The target was a barstar family protein from Bradyrhizobium.

Target sequence: MTSKAALLATLAAQLGLPDYFGNTWDAFEECIRDLSWLPHGPVFVAHADVPLISDVSNAMTYVAILNDAVCKMSRSADHPLSVAFPPQYRDQVMWLLRADHARRT

Starting nanobody, numbered sequentially along the chain: QVQLVESGGGLVQPGGSLRLSCAASGFTISNRLMGWYRQAPGKQRELVARFHSDLPNIYADSVKGRFTISGDNAKNTVYLQMNSLKPEDTAVYYCNAARVVSIGMPPAADYWGQGTQVTVSS

Computed backbone of the complex, before any changes:
């Protein structure tokens, strides 16, 4: 996935996001931390690679939103959330999380 | 047809052990987040353990050190080894394959087994 718009469109389709979803990071963050419109049960967001890696600022934002959502939703009774990236990208994902944290402080 | 079939439940004394099995058909477990959940009478269903081939296992705090989840991709089966069982572990145990939202690969629906009863009593 090479663009923010394409990534958010894919997520909107597969998560059944509301028609008013604005394709912004803020809108995605609100939706992924809610999930109340989905049937009860765990949700697993799986990736073939690290999306948006040629656009590091957006890649950092995406991974950070998912990490924060997992922290909030992991103990949800209704929609426990888990996220995975392929193991070969583990160091890259960890770097993105650290870099996002550093730019916010 | 997709099916998750739990087995291995039963009646056991406190301190005893049971091994639950979840045999999957109609899909392969190797790319799915598999889990065991439990529901005691009058309570909400709760996570017990989650397994994915590429991720660390996750356990509820109440079962850490006593329960172990594992997978056998060749048998397409997920197991829950339950040791040092307590009366509080009494519940119906459900196997689950989580709903998949996929970026760069096909999505998948969630699946639940019918459940197997575990009763820990003197």
């Amino acid at each position: 996935m090479t663009s923010k718009a394409a990534l958010l469109a894919t997520l909107a389709a597969q998560l059944g996001l509301p028609d008013y979803f604005g394709n912004t990071w803020d809108a995605f963050e609100e939706c992924i931390r809610d999930l109340s419109w989905l049937p009860h049960g765990p949700v697993f967001v799986a990736h073939a690679d690290v999306p948006l890696i040629s656009d590091v600022s957006n890649a950092m934002t995406y991974v950070a939103i998912l990490n924060d959502a997992v922290c909030k939703m992991s103990r949800s009774a209704d929609h426990p959330l888990s996220v995975a990236f392929p193991p070969q990208y583990r160091d890259q994902v960890m770097w993105l999380l650290r870099a996002d944290h550093a730019r916010r402080t | 047809q997709v099916q998750l079939v739990e087995s291995g439940g039963g009646l056991v004394q406190p301190g005893g052990s049971l091994r639950l099995s979840c045999a999957a058909s109609g899909f392969t477990i190797s790319n799915r987040l598999m889990g065991w959940y439990r529901q005691a009478p009058g309570k909400q269903r709760e996570l017990v353990a989650r397994f994915h081939s590429d991720l660390p296992n996750i356990y509820a705090d109440s079962v850490k050190g006593r329960f172990t989840i594992s997978g056998d991709n060749a048998k397409n089966t997920v197991y829950l080894q339950m040791n040092s069982l307590k009366p509080e572990d009494t519940a119906v145990y459900y196997c689950n394959a989580a709903r998949v939202v996929s970026i760069g690969m096909p999505p998948a629906a969630d699946y639940w087994g019918q459940g197997t009863q575990v009763t820990v009593s003197s």

All structures and binding outcomes were computed, and none were measured.

The first design changed binder arginine 32 to tyrosine and valine 101 to isoleucine. According to the prediction, this made the binder far worse at holding the target. In the starting sequence, CDR1 residue Arg32 had no stable contact, while Val101 in CDR3 lay against target Gln14, Leu15 and Val45 and formed backbone hydrogen bonds with Phe44 and Ala46. The variant could not be placed reliably, and neither replacement could be singled out. The start remained the parent sequence.

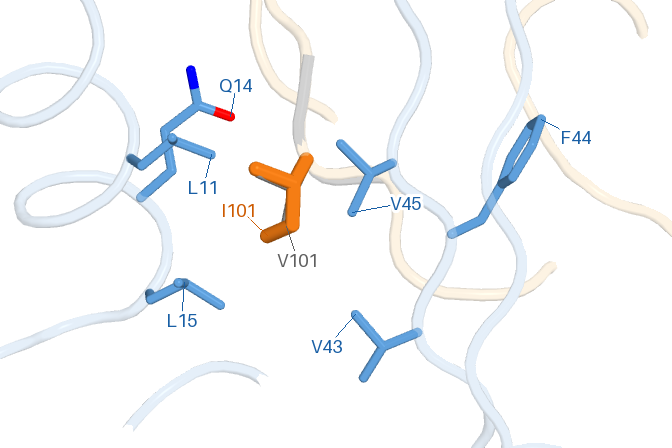
Binder valine 101 to isoleucine near target Leu11, Gln14, Leu15 and Val45, with the old side chain gray, the new one orange and target residues blue. Only one of the repeated predictions is pictured each time, with dashes for its possible hydrogen bonds; the text goes by what most predictions agree on, which may be fewer bonds.

Changing aspartate 54 to valine and valine 100 to aspartate rendered the modelled binder much less sticky toward the target. Asp54 in CDR2 had rested on target Pro87, and Val100 had grazed target Gln14, Phe44 and Ala46. No dependable complex emerged. A charge beside the nonpolar Phe44 may have been costly, though it was not tested alone. Both replacements were dropped.

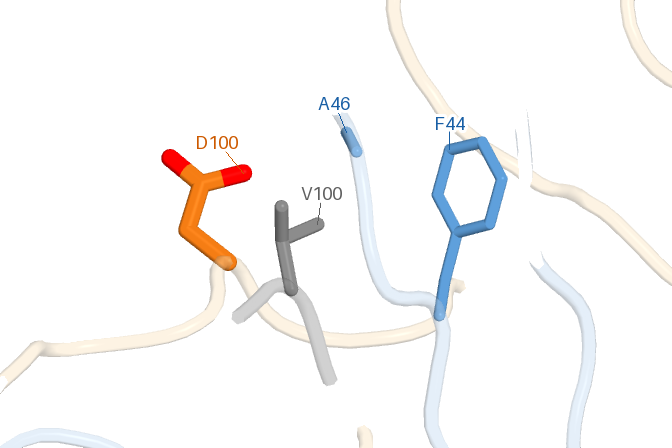
Binder valine 100 to aspartate, overlaid on the parent pose, beside target Phe44 and Ala46.

The variant with aspartate 54 to isoleucine and methionine 105 to leucine was predicted to bind better than the parent sequence. Ile54 kept the contact with target Pro87, and Leu105 covered target Ala46, His47 and Ala48 as methionine had. Elsewhere, binder Arg50 gained a hydrogen bond to the backbone of target Ser74, while binder Arg99 lost one to that of target Gln14. A nonpolar side chain may have suited the proline ring, and leucine has less flexibility to lose than methionine, but their contributions were not separated. This became the parent sequence.

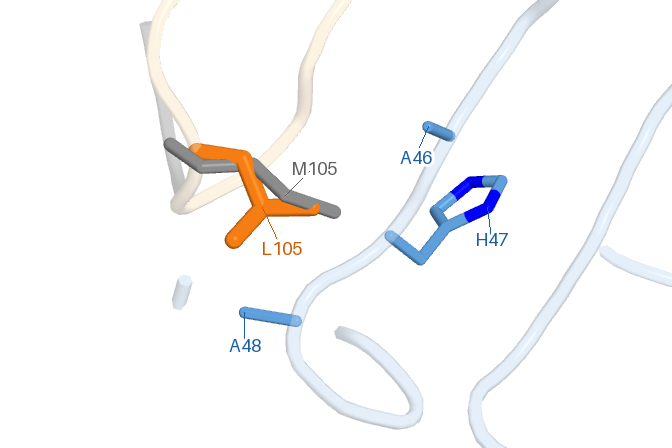
Binder methionine 105 to leucine beside target Ala46, His47 and Ala48.

With arginine 99 changed to tyrosine, the binder was computed to bind much more loosely. Arg99 had paired its backbone with those of target Pro42 and Phe44, whereas the variant had no trustworthy placement. Tyrosine can make the same backbone bonds, so these contacts did not explain the loss. Arginine was kept.

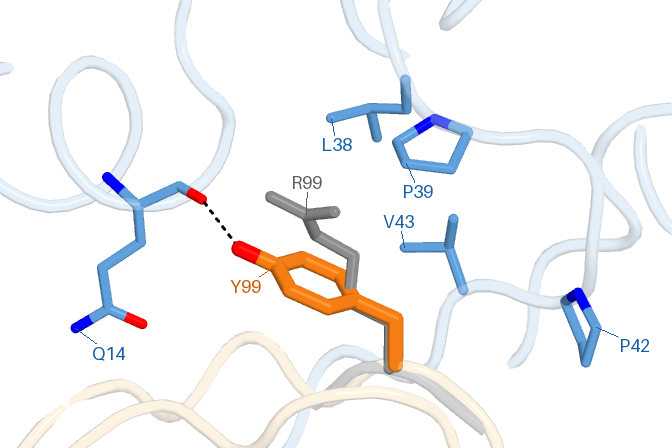
Binder arginine 99 to tyrosine among target Gln14, Leu38, Pro39, Pro42 and Val43.

The design with glycine 104 to arginine and proline 107 to valine probably bound worse, going by the prediction. Gly104 had only brushed target Ala48, whereas Arg104 formed a salt bridge with target Asp49. Val107 met target Gln14 just as proline had. Glycine permits unusual backbone angles and proline restricts them, so a cost in loop shape may have outweighed the new charge pair. The parent sequence stood.

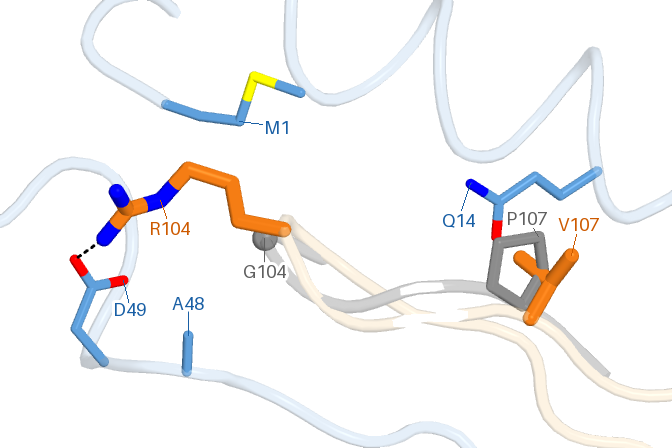
Binder glycine 104 to arginine and proline 107 to valine, with target Met1, Gln14, Ala48 and Asp49.

When the binder took on leucine 33 to isoleucine and histidine 52 to glutamate, the expected result was a large loss of binding. Both original residues had leaned on target Phe44, one from CDR1 and one from CDR2, and no convincing arrangement was found without them. Altered branching or a negative charge could have disturbed the fit around that ring. Neither replacement was retained.

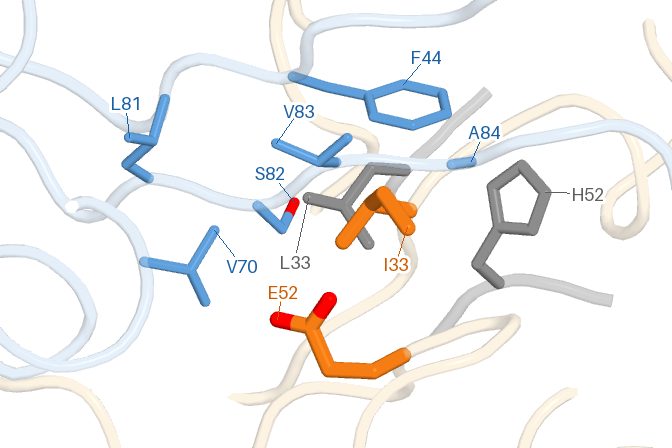
Binder leucine 33 to isoleucine and histidine 52 to glutamate near target Phe44, Ser82 and Ala84.

Next came arginine 99 to leucine with aspartate 110 to tyrosine, which left the binder far worse at holding the target in the prediction. Arg99 had supplied backbone bonds to target Pro42 and Phe44, while Asp110 had scarcely reached target His40. The new contacts could not be assigned. The earlier tyrosine result cast suspicion on position 99 without clearing position 110, and the pair was discarded.

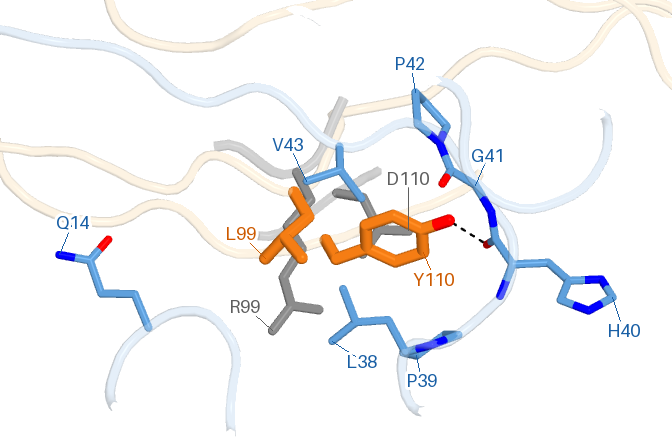
Binder arginine 99 to leucine and aspartate 110 to tyrosine, with target Gln14 and Leu38 through Val43.

Isoleucine 103 to aspartate rendered the binder stickier toward the target in the model. Ile103 had touched target Met1, Leu7, Leu11 and His47 and paired its backbone with Ala46 and Ala48. Asp103 kept only Met1 and Leu7, adding a hydrogen bond to the Met1 backbone. Binder Ser102 now lay against target Ala46 and bonded to its backbone, and binder Arg99 reached target Leu38. Binder Lys64 was no longer close to the like charge of target Arg75, although binder Arg50 lost its bond to target Ser74 and binder Val100 its packing against target Phe44. The benefit may therefore have come from a wider resettling of the interface. This design became the parent sequence.

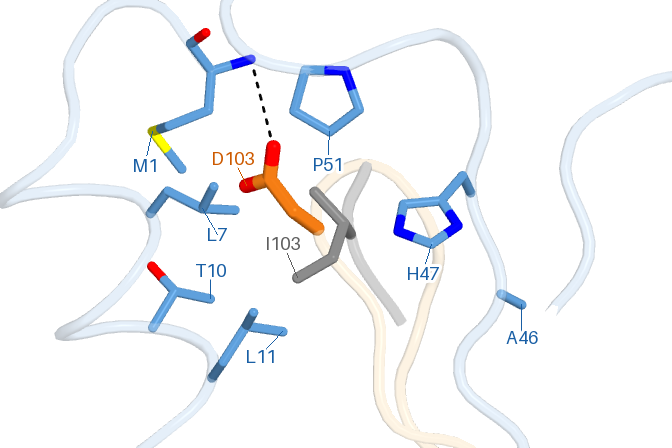
Binder isoleucine 103 to aspartate near target Met1, Leu7, Leu11, Ala46 and His47.

The histidine 52 to tryptophan variant was predicted to bind far worse than the parent sequence. His52 had sat against target Phe44, and with tryptophan the binder found no reliable position. The double ring was perhaps too bulky for a spot shared with binder Leu33. Histidine stayed.

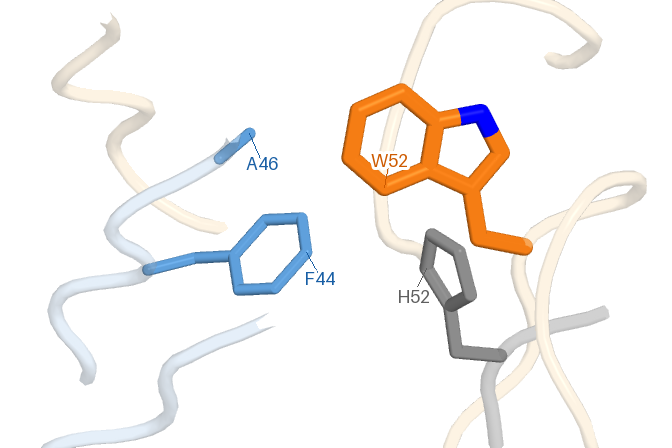
Binder histidine 52 to tryptophan beside target Phe44 and Ala46.

Once isoleucine 54 was changed to valine and serine 102 to asparagine, modelled binding was much looser. Ile54 had contacted target Pro87, while Ser102 had hydrogen bonded to target Gln14 and Ala46 and fitted closely against the latter. The variant's interface was unresolved. Valine offered less reach and asparagine needed more room, and either could have mattered. Both were set aside.

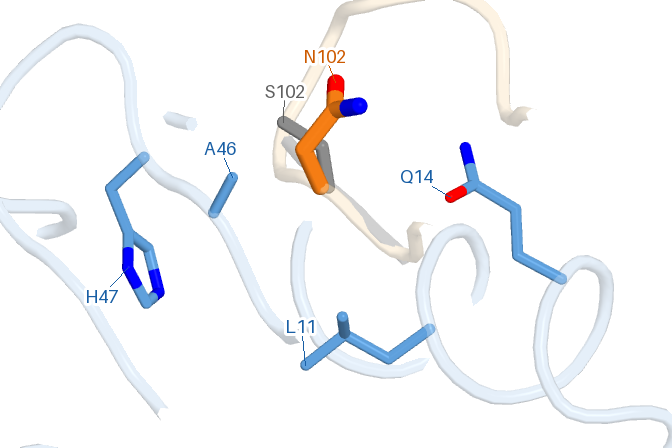
Binder serine 102 to asparagine among target Leu11, Gln14, Ala46 and His47.

The serine 102 to glycine variant probably bound worse, as computed. Gly102 preserved the backbone bond to target Gln14 but lost both the packing and the hydrogen bond at target Ala46. Binder Val101 gained contact with target Val45, and binder Asp103 paired its backbone with target Ala46 and Ala48, yet these gains did not compensate. This suggested that the small hydroxyl side chain was itself useful, and serine was retained.

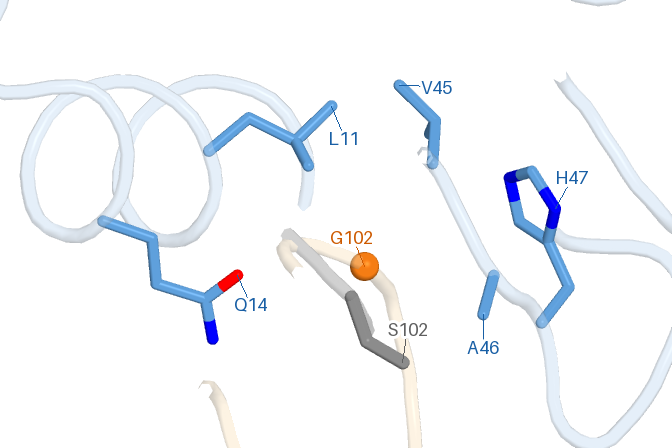
Binder serine 102 to glycine near target Gln14, Val45, Ala46 and His47.

Arginine 99 to tyrosine was tried again, now alongside Asp103, and the predicted result was a large loss of binding. In this parent sequence, Arg99 lay along target Leu38 and Val43 in addition to making its backbone bonds. Tyrosine again gave no credible complex, perhaps because a rigid ring could not follow the path of the flexible arginine chain. It was not carried forward.

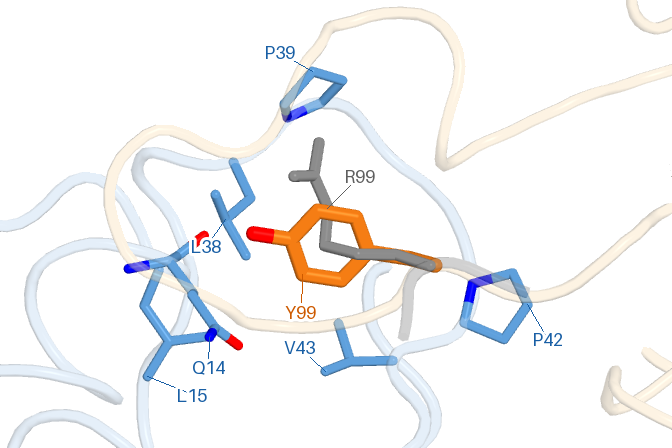
Binder arginine 99 to tyrosine, overlaid on the parent pose, near target Leu38, Pro42 and Val43.

According to the prediction, aspartate 103 to phenylalanine made the binder worse at holding the target. Phe103 touched target Thr2, Leu7 and Thr10 but gave up the packing and hydrogen bond that aspartate had made with target Met1. Aspartate had now outperformed two hydrophobic residues, suggesting that a small polar group better suited this spot by the target's amino terminus. The parent sequence was unchanged.

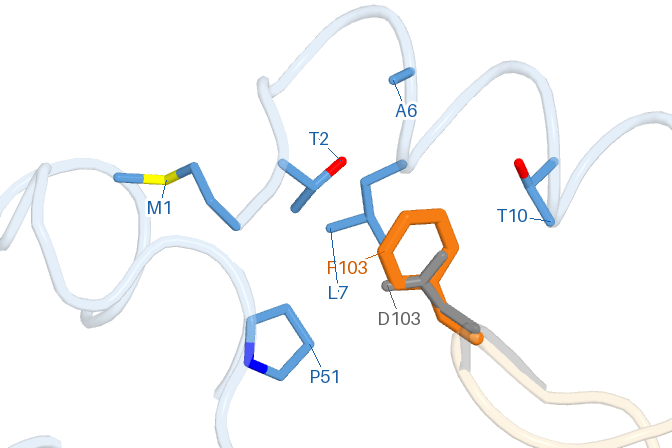
Binder aspartate 103 to phenylalanine near target Met1, Thr2, Leu7 and Thr10.

Leucine 33 to isoleucine together with serine 102 to leucine rendered the modelled binder far less sticky. Leu33 had met target Phe44 and Ser102 had bonded to target Gln14 and Ala46, but the variant could not be positioned with any certainty. Leu102 added bulk and lacked the hydroxyl, while Ile33 moved a branch closer to the backbone. Their effects were not distinguishable, and both were dropped.

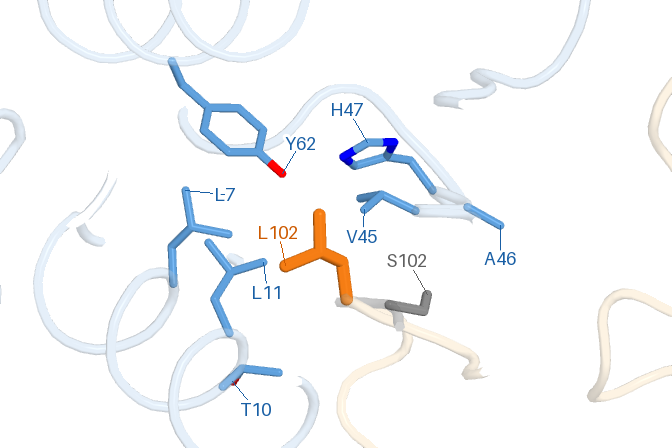
Binder serine 102 to leucine among target Leu7, Leu11, Val45, Ala46 and His47.

The variant with arginine 99 to phenylalanine and leucine 105 to tyrosine was computed to bind far worse than the parent sequence. Arg99 had lain against target Leu38 and Val43, and Leu105 against target Ala46, His47 and Ala48. No clear binding mode remained. The earlier results with a ring at position 99 suggested that phenylalanine could have sufficed for the loss, leaving the effect of Tyr105 unknown. Neither was kept.

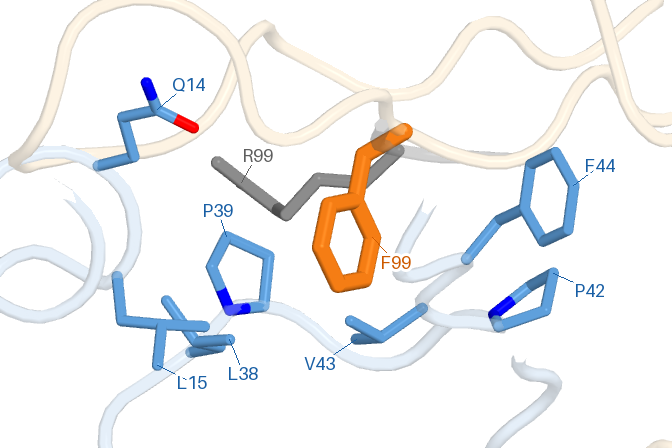
Binder arginine 99 to phenylalanine, overlaid on the parent pose, near target Leu38, Pro42, Val43 and Phe44.

With arginine 99 changed to isoleucine, the binder was expected to bind much more loosely. Arginine's contacts with target Leu38 and Pro42 through Phe44 gave way to an uncertain placement. Since a compact aliphatic residue also fared badly, ring bulk could not be the whole explanation. The position seemed to need arginine's length, flexibility or charge, and Arg99 stayed.

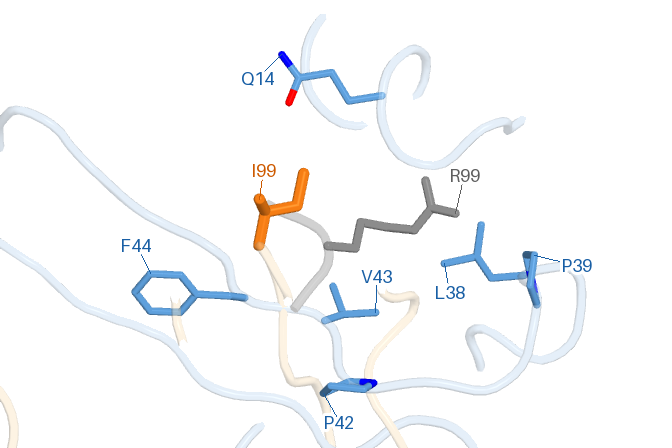
Binder arginine 99 to isoleucine, overlaid on the parent pose, near target Leu38, Pro42, Val43 and Phe44.

When the binder took on isoleucine 54 to arginine and leucine 55 to proline, the computed result was a severe loss of binding. Ile54 had covered target Pro87, and Leu55 target Phe44 and Ala84. The variant yielded no dependable complex. A charge facing this nonpolar patch, or a proline constraining CDR2, could have been responsible. The parent sequence was retained.

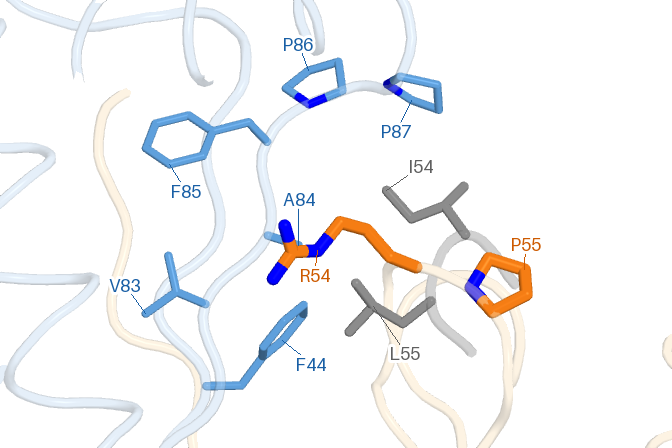
Binder isoleucine 54 to arginine and leucine 55 to proline, overlaid on the parent pose, near target Phe44, Ala84 and Pro87.

The design with serine 53 to arginine and valine 101 to isoleucine probably bound better, according to the prediction. Position 53 made no lasting target contact before or after. Val101 had packed only against target Leu15 in the parent sequence, whereas Ile101 also reached Leu11, Gln14 and Val45 and kept the backbone bonds to Phe44 and Ala46. The extra carbon plausibly filled the space between helix and strand, though an indirect effect of Arg53 was not excluded. The first design's loss thus may have reflected Tyr32 or the different sequence background. Arg53 and Ile101 were both carried forward.

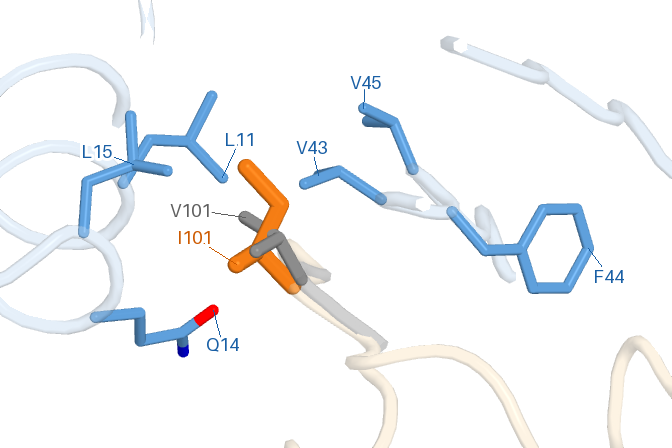
Binder valine 101 to isoleucine among target Leu11, Gln14, Leu15, Phe44 and Val45.

That design was the best overall, with a confidently modelled interface and far better predicted binding than the start. It carried Arg53, Ile54, Ile101, Asp103 and Leu105.

Final sequence: QVQLVESGGGLVQPGGSLRLSCAASGFTISNRLMGWYRQAPGKQRELVARFHRILPNIYADSVKGRFTISGDNAKNTVYLQMNSLKPEDTAVYYCNAARVISDGLPPAADYWGQGTQVTVSS

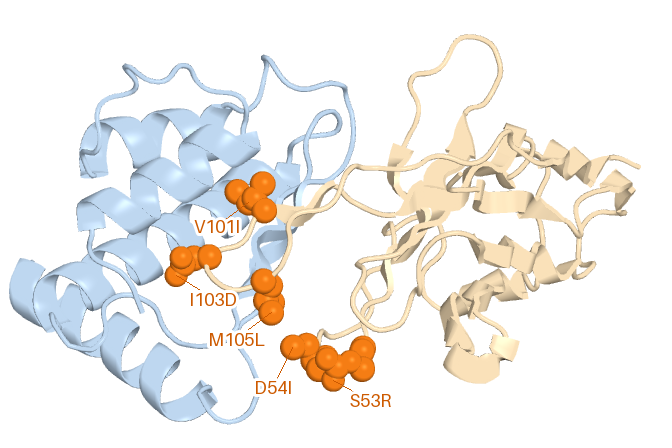
The whole final complex, with the target pale blue, the binder pale orange and side chains that differ from the start as orange spheres.

The predictions favored a binder whose CDR3 ran along the target's strand, with positions 99 and 101 making backbone bonds to target Pro42, Phe44 and Ala46. They preferred arginine at 99, a small hydrogen-bonding serine at 102, and aspartate over hydrophobic residues at 103, even though Asp103 finally lacked its bond to target Met1 and sat near the like charge of target Asp49. Aliphatic side chains appeared to suit binder position 101 against the target's helix, 105 against target Ala46 through Ala48, and 54 against target Pro87, although each arrived as one of a pair. Binder Leu33 and His52 flanked target Phe44, binder Leu55 covered target Ala84, and binder Tyr37, Asn96, Ala98 and Trp112 surrounded target Pro42.

The predictions disfavored aromatic or aliphatic replacements at binder position 99, tryptophan at 52, glycine at 102 and phenylalanine at 103. Less certainly, because the evidence came from paired replacements, they argued against larger residues at 102, new charges facing target Phe44 or Pro87, and changes to the glycines and prolines that shape the binder's loops.